# Mutating a minibinder against 2-dehydropantoate 2-reductase

The target was a bacterial 2-dehydropantoate 2-reductase.

Target sequence: MLFSVKTLDTEEAARQLRPHLATDAIVVSLQNGVDNIERIRSASGIEAIPTVVYVAAEMVGPGSLKHNGRGDIVIEEERVAAVFKRAGIPCVISKNIEGELWMKLITNCAYNAISALTRSRYLPIVEDSETRDVLMRAVEETIAVATAAGVQLPPGDLVEATLKLSRAMPGAMSSTAQDLARGKRTEIDSLNGYVARRGKELGVPAPINQTLYALVKLLEKSS

Starting minibinder: SAESEFIKEIIRRLAKLAKKSGKKLKFKAKFAGKGKIVISDASSSSDDDDDDDDDDIVIVVLASS

All structures and binding outcomes here were computed, and none was checked by experiment.

## The helix and the strands

Step 1 made the binder mutations R13Y, A29K and D53E. Arg13, in the helix, lay against target Ala87 and Ile89 and hydrogen-bonded to the Gly88 backbone, while the other two had no steady contacts. Computed binding went down, and the variant could not be placed reliably on the target. Losing the arginine's hydrogen bond may have contributed.

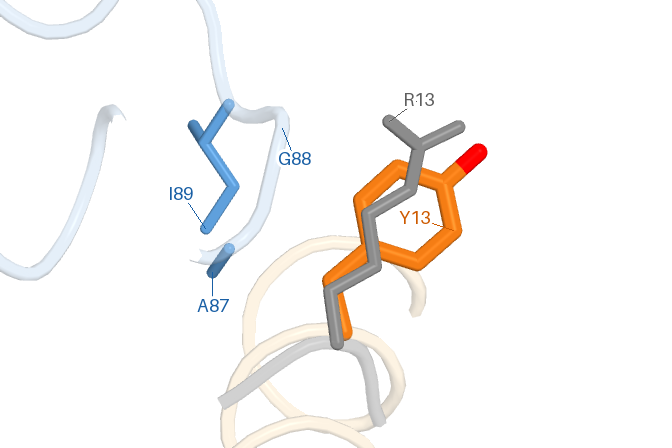
R13Y near target Ala87, Gly88 and Ile89, with the old side chain gray, the new one orange and target residues blue. The close-ups each come from a single predicted structure, whose polar contacts are dashed; the text follows the consensus of the predictions, so the two can differ.

Step 2 tried E5D, L14F and I39L on the starting design. In the helix, Glu5 had no partner and Leu14 touched target Phe84 and Ile89; Ile39, in the second strand, grazed target Leu2. The mutations were predicted to weaken binding. Phe14 added target Leu2, Val83 and Ala87, and Leu39 met target Met1 and His20, but the binder shifted, perhaps to accommodate the ring.

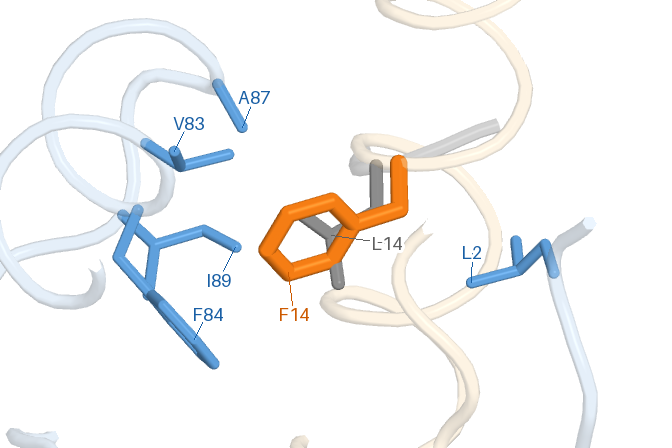
L14F beside target Val83, Phe84, Ala87 and Ile89.

Step 3 combined K36I, D47R, D53S and V60W. Of the loop residues, only Lys36 touched the target, at Ser4; Val60, in the third strand, paired its backbone with target Val28. The set was predicted to be neutral and was not kept. Trp60 spread over target Leu17, His20, Leu21 and Val27, but the binder moved and its Gly33 lost a backbone bond to target Leu8, possibly cancelling the gain.

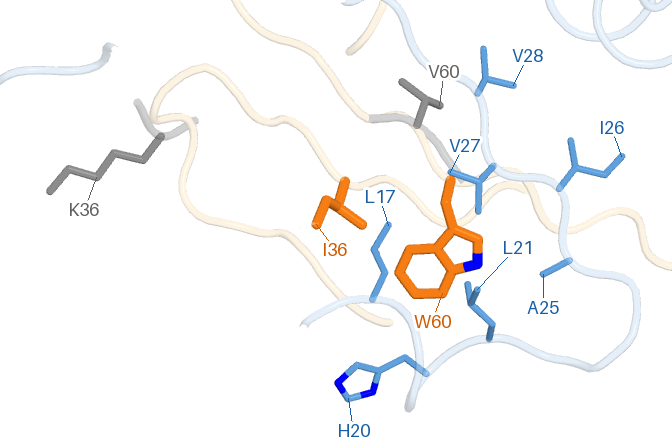
V60W and K36I with target Leu17, His20, Leu21 and Val27.

Step 4 introduced A32I, V58N and V61I. Ala32, in the first strand, only brushed target Leu8, Asp9, Thr10 and Ala13, and neither third-strand valine made steady contact. This variant was expected to be a stronger binder and became the parent sequence. Ile32 rested against target Asp9, Thr10, Ala13 and Gln31, and Ile61 reached target Val28, Leu30 and Phe84. Asn58 hydrogen-bonded to target Asp24 and paired with the Ile26 backbone. Fuller hydrophobic packing and longer strand pairing probably helped, though no single mutation could be credited.

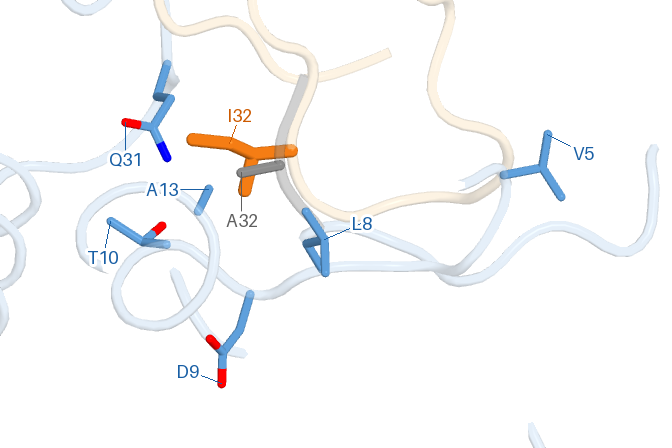
A32I among target Leu8, Asp9, Thr10, Ala13 and Gln31.

## The polar rim

Step 5 made the strand mutations K26R, K30A and S64N. Lys26 had no steady partner, Lys30 touched target Ala13 and hydrogen-bonded to Gln16, and Ser64 skimmed target Gln31 and Glu187. Computed binding went up, and all three joined the parent sequence. Arg26 formed a salt bridge with target Asp24, and Asn64 hydrogen-bonded to target Gln31 and Glu187. Ala30 made little contact, but binder Ile37 settled against target Ala13 and Leu17. The new polar links, extra room for Ile37, or both could explain the gain.

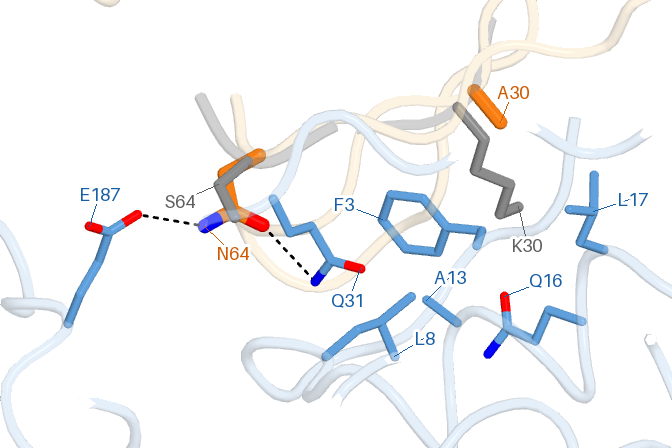
K30A and S64N with target Ala13, Gln16, Leu17, Gln31 and Glu187.

## The helix face and the hydrophobic center

Step 6 brought in F6Y, S21L, S40E and I57L. Phe6, in the helix, lay against target Val53, Arg70, Gly71 and Asp72, and Ile57 against target Ile26, Arg79 and Val83; neither serine had a partner. The set was predicted to be beneficial and was carried into the parent sequence. Tyr6 hydrogen-bonded to the target's Gly71 backbone, and Leu21, farther along the helix, met target Arg86. Glu40 stayed free, and Leu57 kept only target Arg79. A hydroxyl anchoring the ring and a longer helix footprint were plausible contributors.

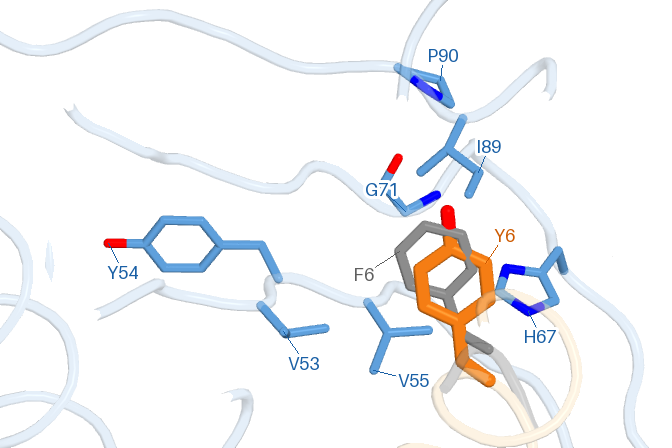
F6Y beside target Val53, Val55 and Gly71.

Step 7 tested Y6W, I37Q and I61R. Tyr6 had contacted target Val53, Val55 and Gly71; Ile37, target Ala13, Gln16 and Leu17; and Ile61, target Val28, Leu30 and Phe84. Computed binding fell sharply. The binder sat differently, with Trp6 bonded to the target's Tyr54 backbone, Arg61 to its His20 backbone, and Gln37 detached. Polar and charged groups were probably poor substitutes on two greasy patches.

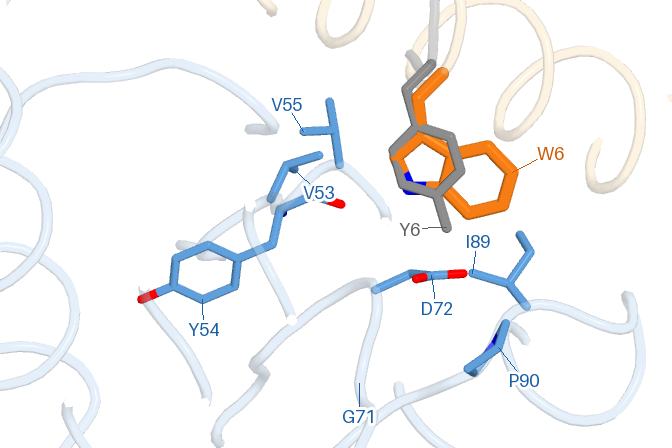
Y6W near target Val53, Tyr54, Val55 and Asp72.

Step 8 made E3T, Y6R, L14Y and L57M. Glu3, early in the helix, had a salt bridge to target Lys104 and a hydrogen bond to Asn32. Tyr6 held target Gly71, Leu14 target Phe84 and Ile89, and Leu57 target Arg79. The result was expected to be a much weaker binder. Thr3 and Arg6 made only glancing contact, and Tyr14 traded target Ile89 for Val83. Met57 added target Val80 and Val83, apparently too little to offset the helix's lost anchors.

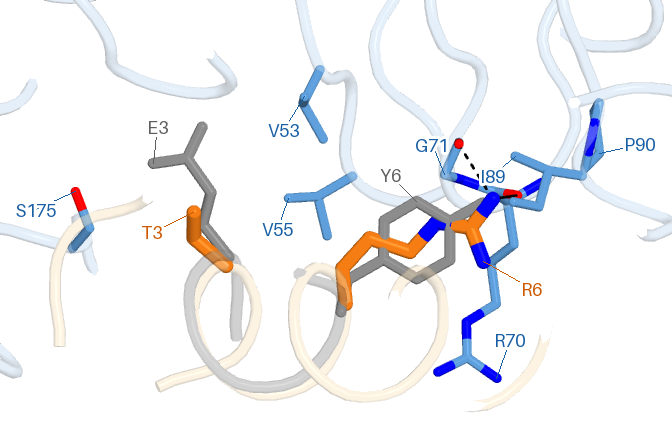
Y6R and E3T with target Val53, Val55, Gly71 and Ser175.

Step 9 combined I7L, L21Y and K28E. Ile7 touched target Leu30, Leu21 touched target Arg86, and Lys28, in the first strand, hydrogen-bonded to the target's His20 backbone. The mutations were predicted to be strongly deleterious. Leu7 added target Val53 and Tyr21 bonded to Arg86, but Glu28 lost contact and the binder's 33–35 loop loosened. Glutamate cannot donate a hydrogen bond to a backbone carbonyl as lysine can, which may have mattered.

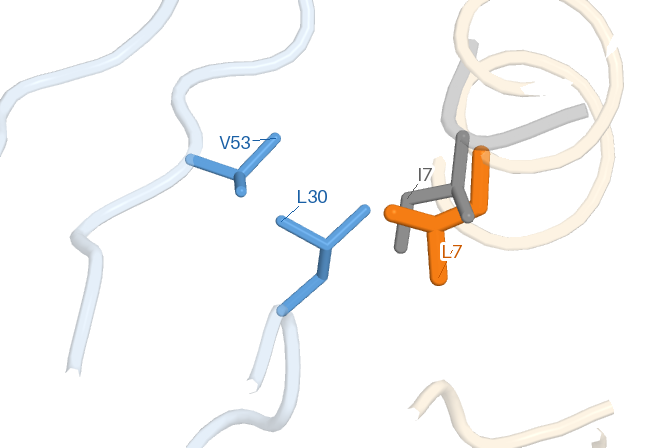
I7L beside target Leu30 and Val53.

Step 10 tried Y6N, K36Y, I37T and V60F. Tyr6 lay by target Val53, Val55 and Gly71, and Lys36 grazed target Leu8 and Gln16. Ile37 and Val60 shared target Leu17, with Val60 also covering target Leu21 and Val27. Computed binding declined. Phe60 kept the same partners, whereas Asn6 left both target valines and bonded to the Tyr54 backbone. Tyr36 and Thr37 hardly reached the target. Reduced hydrophobic contact at binder positions 6 and 37 was a likely cost.

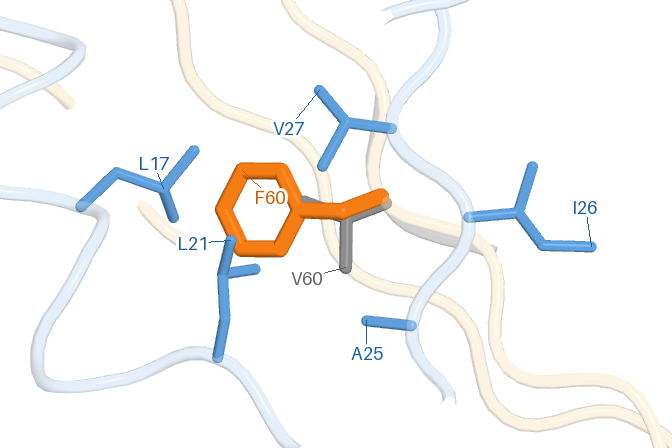
V60F against target Leu17, Leu21 and Val27.

Step 11 introduced Y6T, I10Q, I61W and L62Y. Tyr6 held target Gly71, Ile10 touched target Ile73 and Ile89, and Ile61 covered target Val28, Leu30 and Phe84. Leu62 paired with the target strand and touched its Ile40. The set was predicted to weaken binding greatly. No dependable placement emerged, so contacts could not explain it, though a more polar helix face and a crowded strand were both possible.

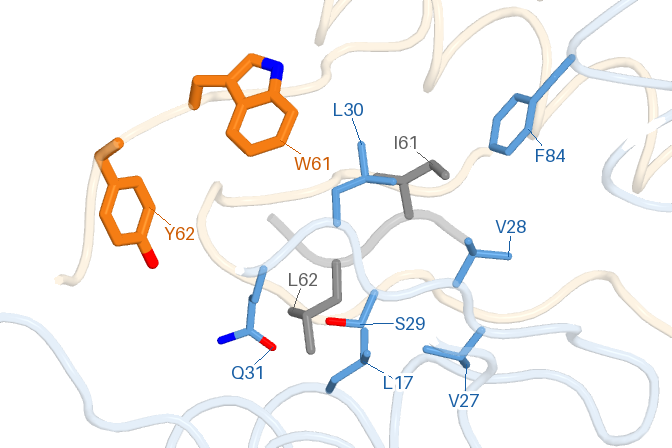
L62Y and I61W laid onto the parent's pose, near target Val28, Leu30 and Phe84.

## The loops and the N-terminus

Step 12 made S4A and R12D in the helix and D54E in a loop, all at positions without steady target contact. Computed binding was essentially unchanged, and the parent sequence stayed. Ala4 and Asp12 remained free, Glu54 brushed target Arg79, and binder Ala2 lost its bond to target Gln178. These positions probably lay too far outside the interface to matter much.

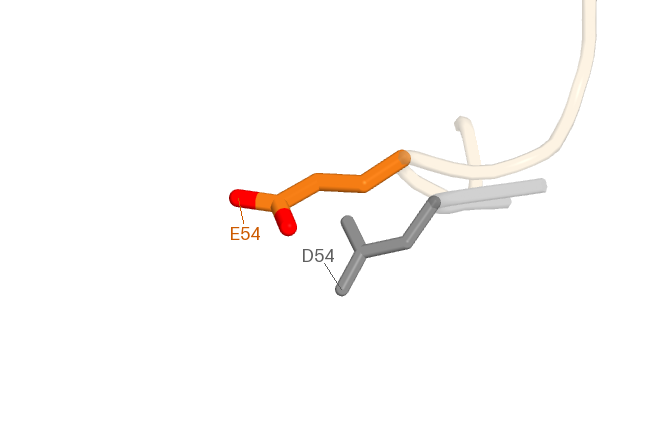
D54E, with no target residue close enough to draw.

Step 13 tested S1F, K36H and I61K. Ser1 touched target Ser175 and Gln178, Lys36 made only light contact, and Ile61 sat on the hydrophobic patch around target Leu30. This variant was expected to be a far weaker binder. Phe1 kept only Gln178, His36 had no partner, and Lys61 made a backbone bond to target Leu2 as the binder shifted. As with arginine earlier, a charge at position 61 seemed to push the strand off its patch.

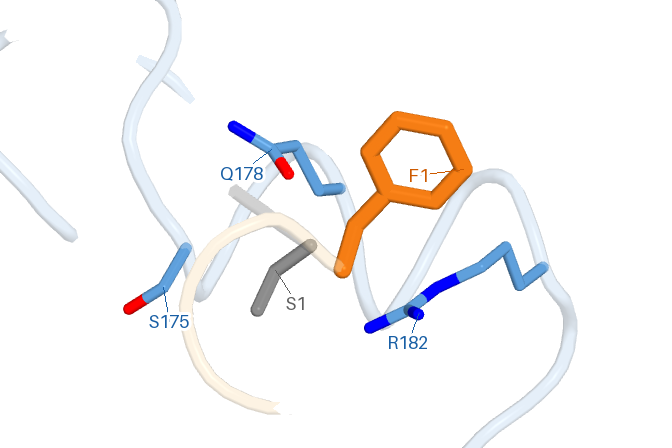
S1F near target Ser175, Gln178 and Arg182.

## The strand pairing and its neighbors

Step 14 combined K28H, G35Q and L62V. Lys28 bonded to target His20, the Gly35 backbone to target Lys6 and Gln16, and Leu62 touched target Ile40. The mutations were predicted to be deleterious. His28 lost contact, and Gln35 leaned on target Val5 without glycine's hydrogen bonds. Val62 still paired with target Val28 and Leu30 but no longer reached Ile40. Shorter side chains at 28 and 62 and a less flexible loop could each have contributed.

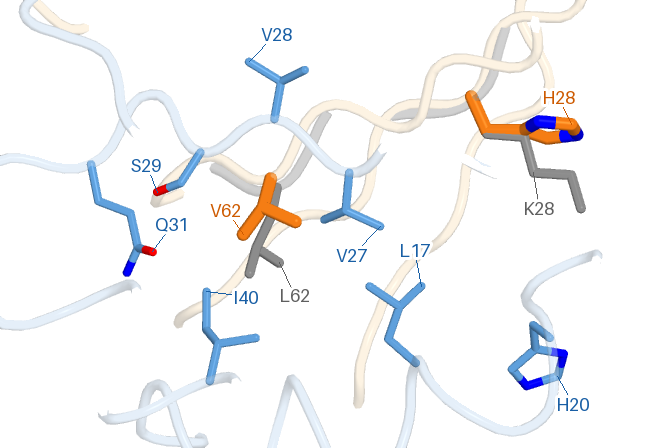
L62V and K28H with target His20, Val28 and Ile40.

Step 15 made A2Y, L14Y and N58L. The Ala2 backbone bonded to target Gln178, Leu14 touched target Phe84 and Ile89, and Asn58 bonded to target Asp24. Computed binding dropped steeply. Tyr2 made only faint contacts, and Tyr14 again left target Ile89. Leu58 kept its backbone pairing but had no polar group for Asp24. The lost hydrogen bonds, including some in the binder's 33–35 loop, likely added up.

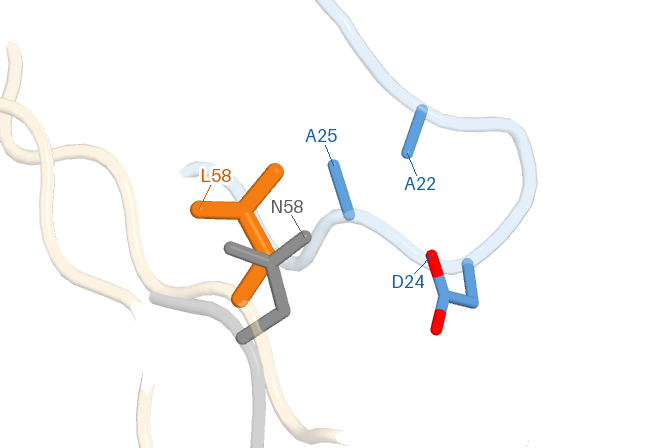
N58L beside target Ala22, Asp24 and Ala25.

Step 16 tried S1N, K28E and V60A. Ser1 lay by target Ser175 and Gln178, Lys28 held target His20, and Val60 covered target Leu17, Leu21 and Val27. A much weaker binder was predicted. Asn1 gained a hydrogen bond to target Asp179, but Glu28 lost the His20 bond and Ala60 retained only backbone pairing. That pairing apparently needed support from the surrounding side chains.

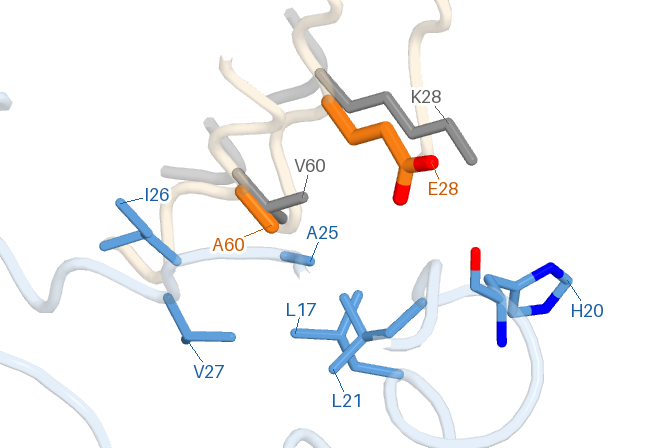
V60A and K28E with target Leu17, His20, Leu21 and Val27.

## Along the helix and the third strand

Step 17 introduced Y6F, L21S and N58V, each restoring a starting residue. Tyr6 bonded to target Gly71, Leu21 touched target Arg86, and Asn58 bonded to target Asp24. The reversions were predicted to weaken binding substantially. Phe6 still packed and Val58 still paired with the target strand, but both side-chain hydrogen bonds disappeared, and Ser21 only skimmed Arg86. This supported the value of the three residues as a group without separating them.

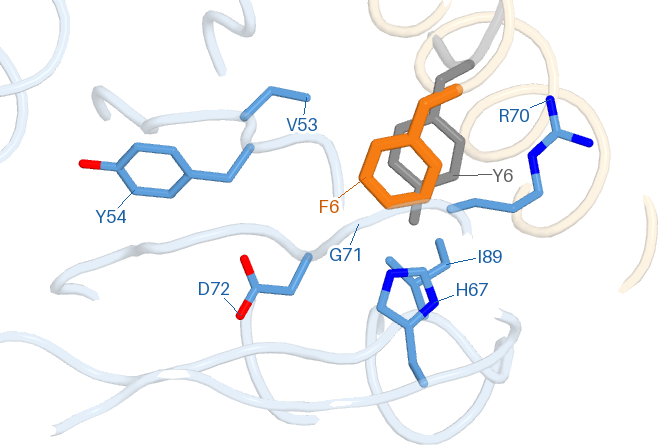
Y6F among target Val53, Arg70, Gly71 and Asp72.

Step 18 made S1Q, L14M and I59N. Ser1 touched target Ser175 and Gln178, Leu14 target Phe84 and Ile89, and Ile59 target Val80 and Val83. Computed binding went down by a wide margin. Gln1 made a backbone bond to target Gln178 and Met14 added target Val83, but Asn59 left both valines. Putting an amide against that nonpolar surface was a plausible cause.

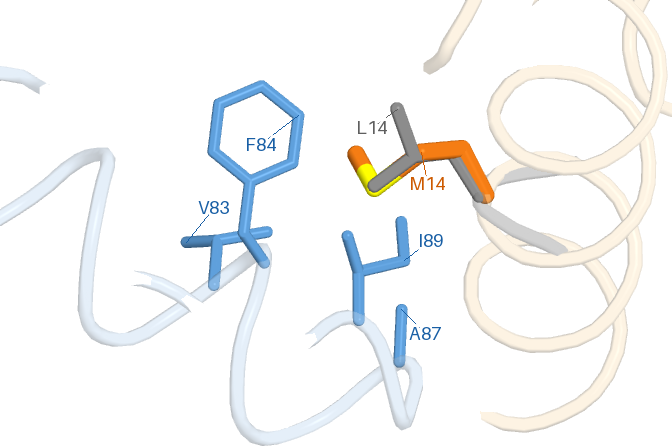
L14M beside target Val83, Phe84, Ala87 and Ile89.

## The whole interface

The best design came from step 6 and was expected to be a far stronger binder than the start. It carried F6Y, S21L, K26R, K30A, A32I, S40E, I57L, V58N, V61I and S64N.

Final sequence: SAESEYIKEIIRRLAKLAKKLGKKLRFKAAFIGKGKIVIEDASSSSDDDDDDDDDDLNIVILANS

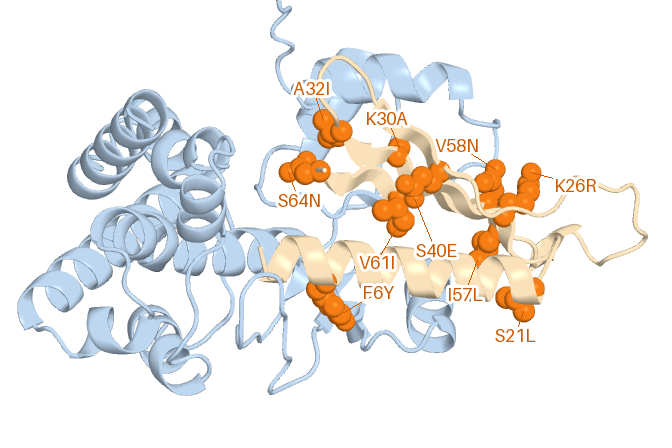
The final complex, with the target pale blue, the binder pale orange and side chains that differ from the start as orange spheres.

Because mutations always came in groups, the preferences at single positions remained inferences. The predictions favored a binder strand paired with target Ile26, Val28 and Leu30 and lined with aliphatic side chains: binder Ile59, Val60, Ile61 and Leu62, supported by Ile32 and Ile37. On the binder's helix, they favored tyrosine at 6, which could both pack and bond to target Gly71, and aliphatic residues at 10, 14 and 21 facing target Ile73, Phe84, Arg86 and Ile89.

Around that core, the favored design had matched polar partners: binder Glu3 with target Lys104, binder Arg26 and Asn58 with target Asp24, and binder Asn64 with target Gln31 and Glu187. It also kept the long hydrogen-bond donors Arg13 and Lys28 for the target's backbone, and the loop glycines at 33 and 35.

The predictions argued against charge at binder position 61, polar residues at 37 or 59, glutamate at 28, shorter side chains at 60 or 62, and aromatic rings at 14. Touching more of the target brought no predicted gain when existing anchors were lost along the way.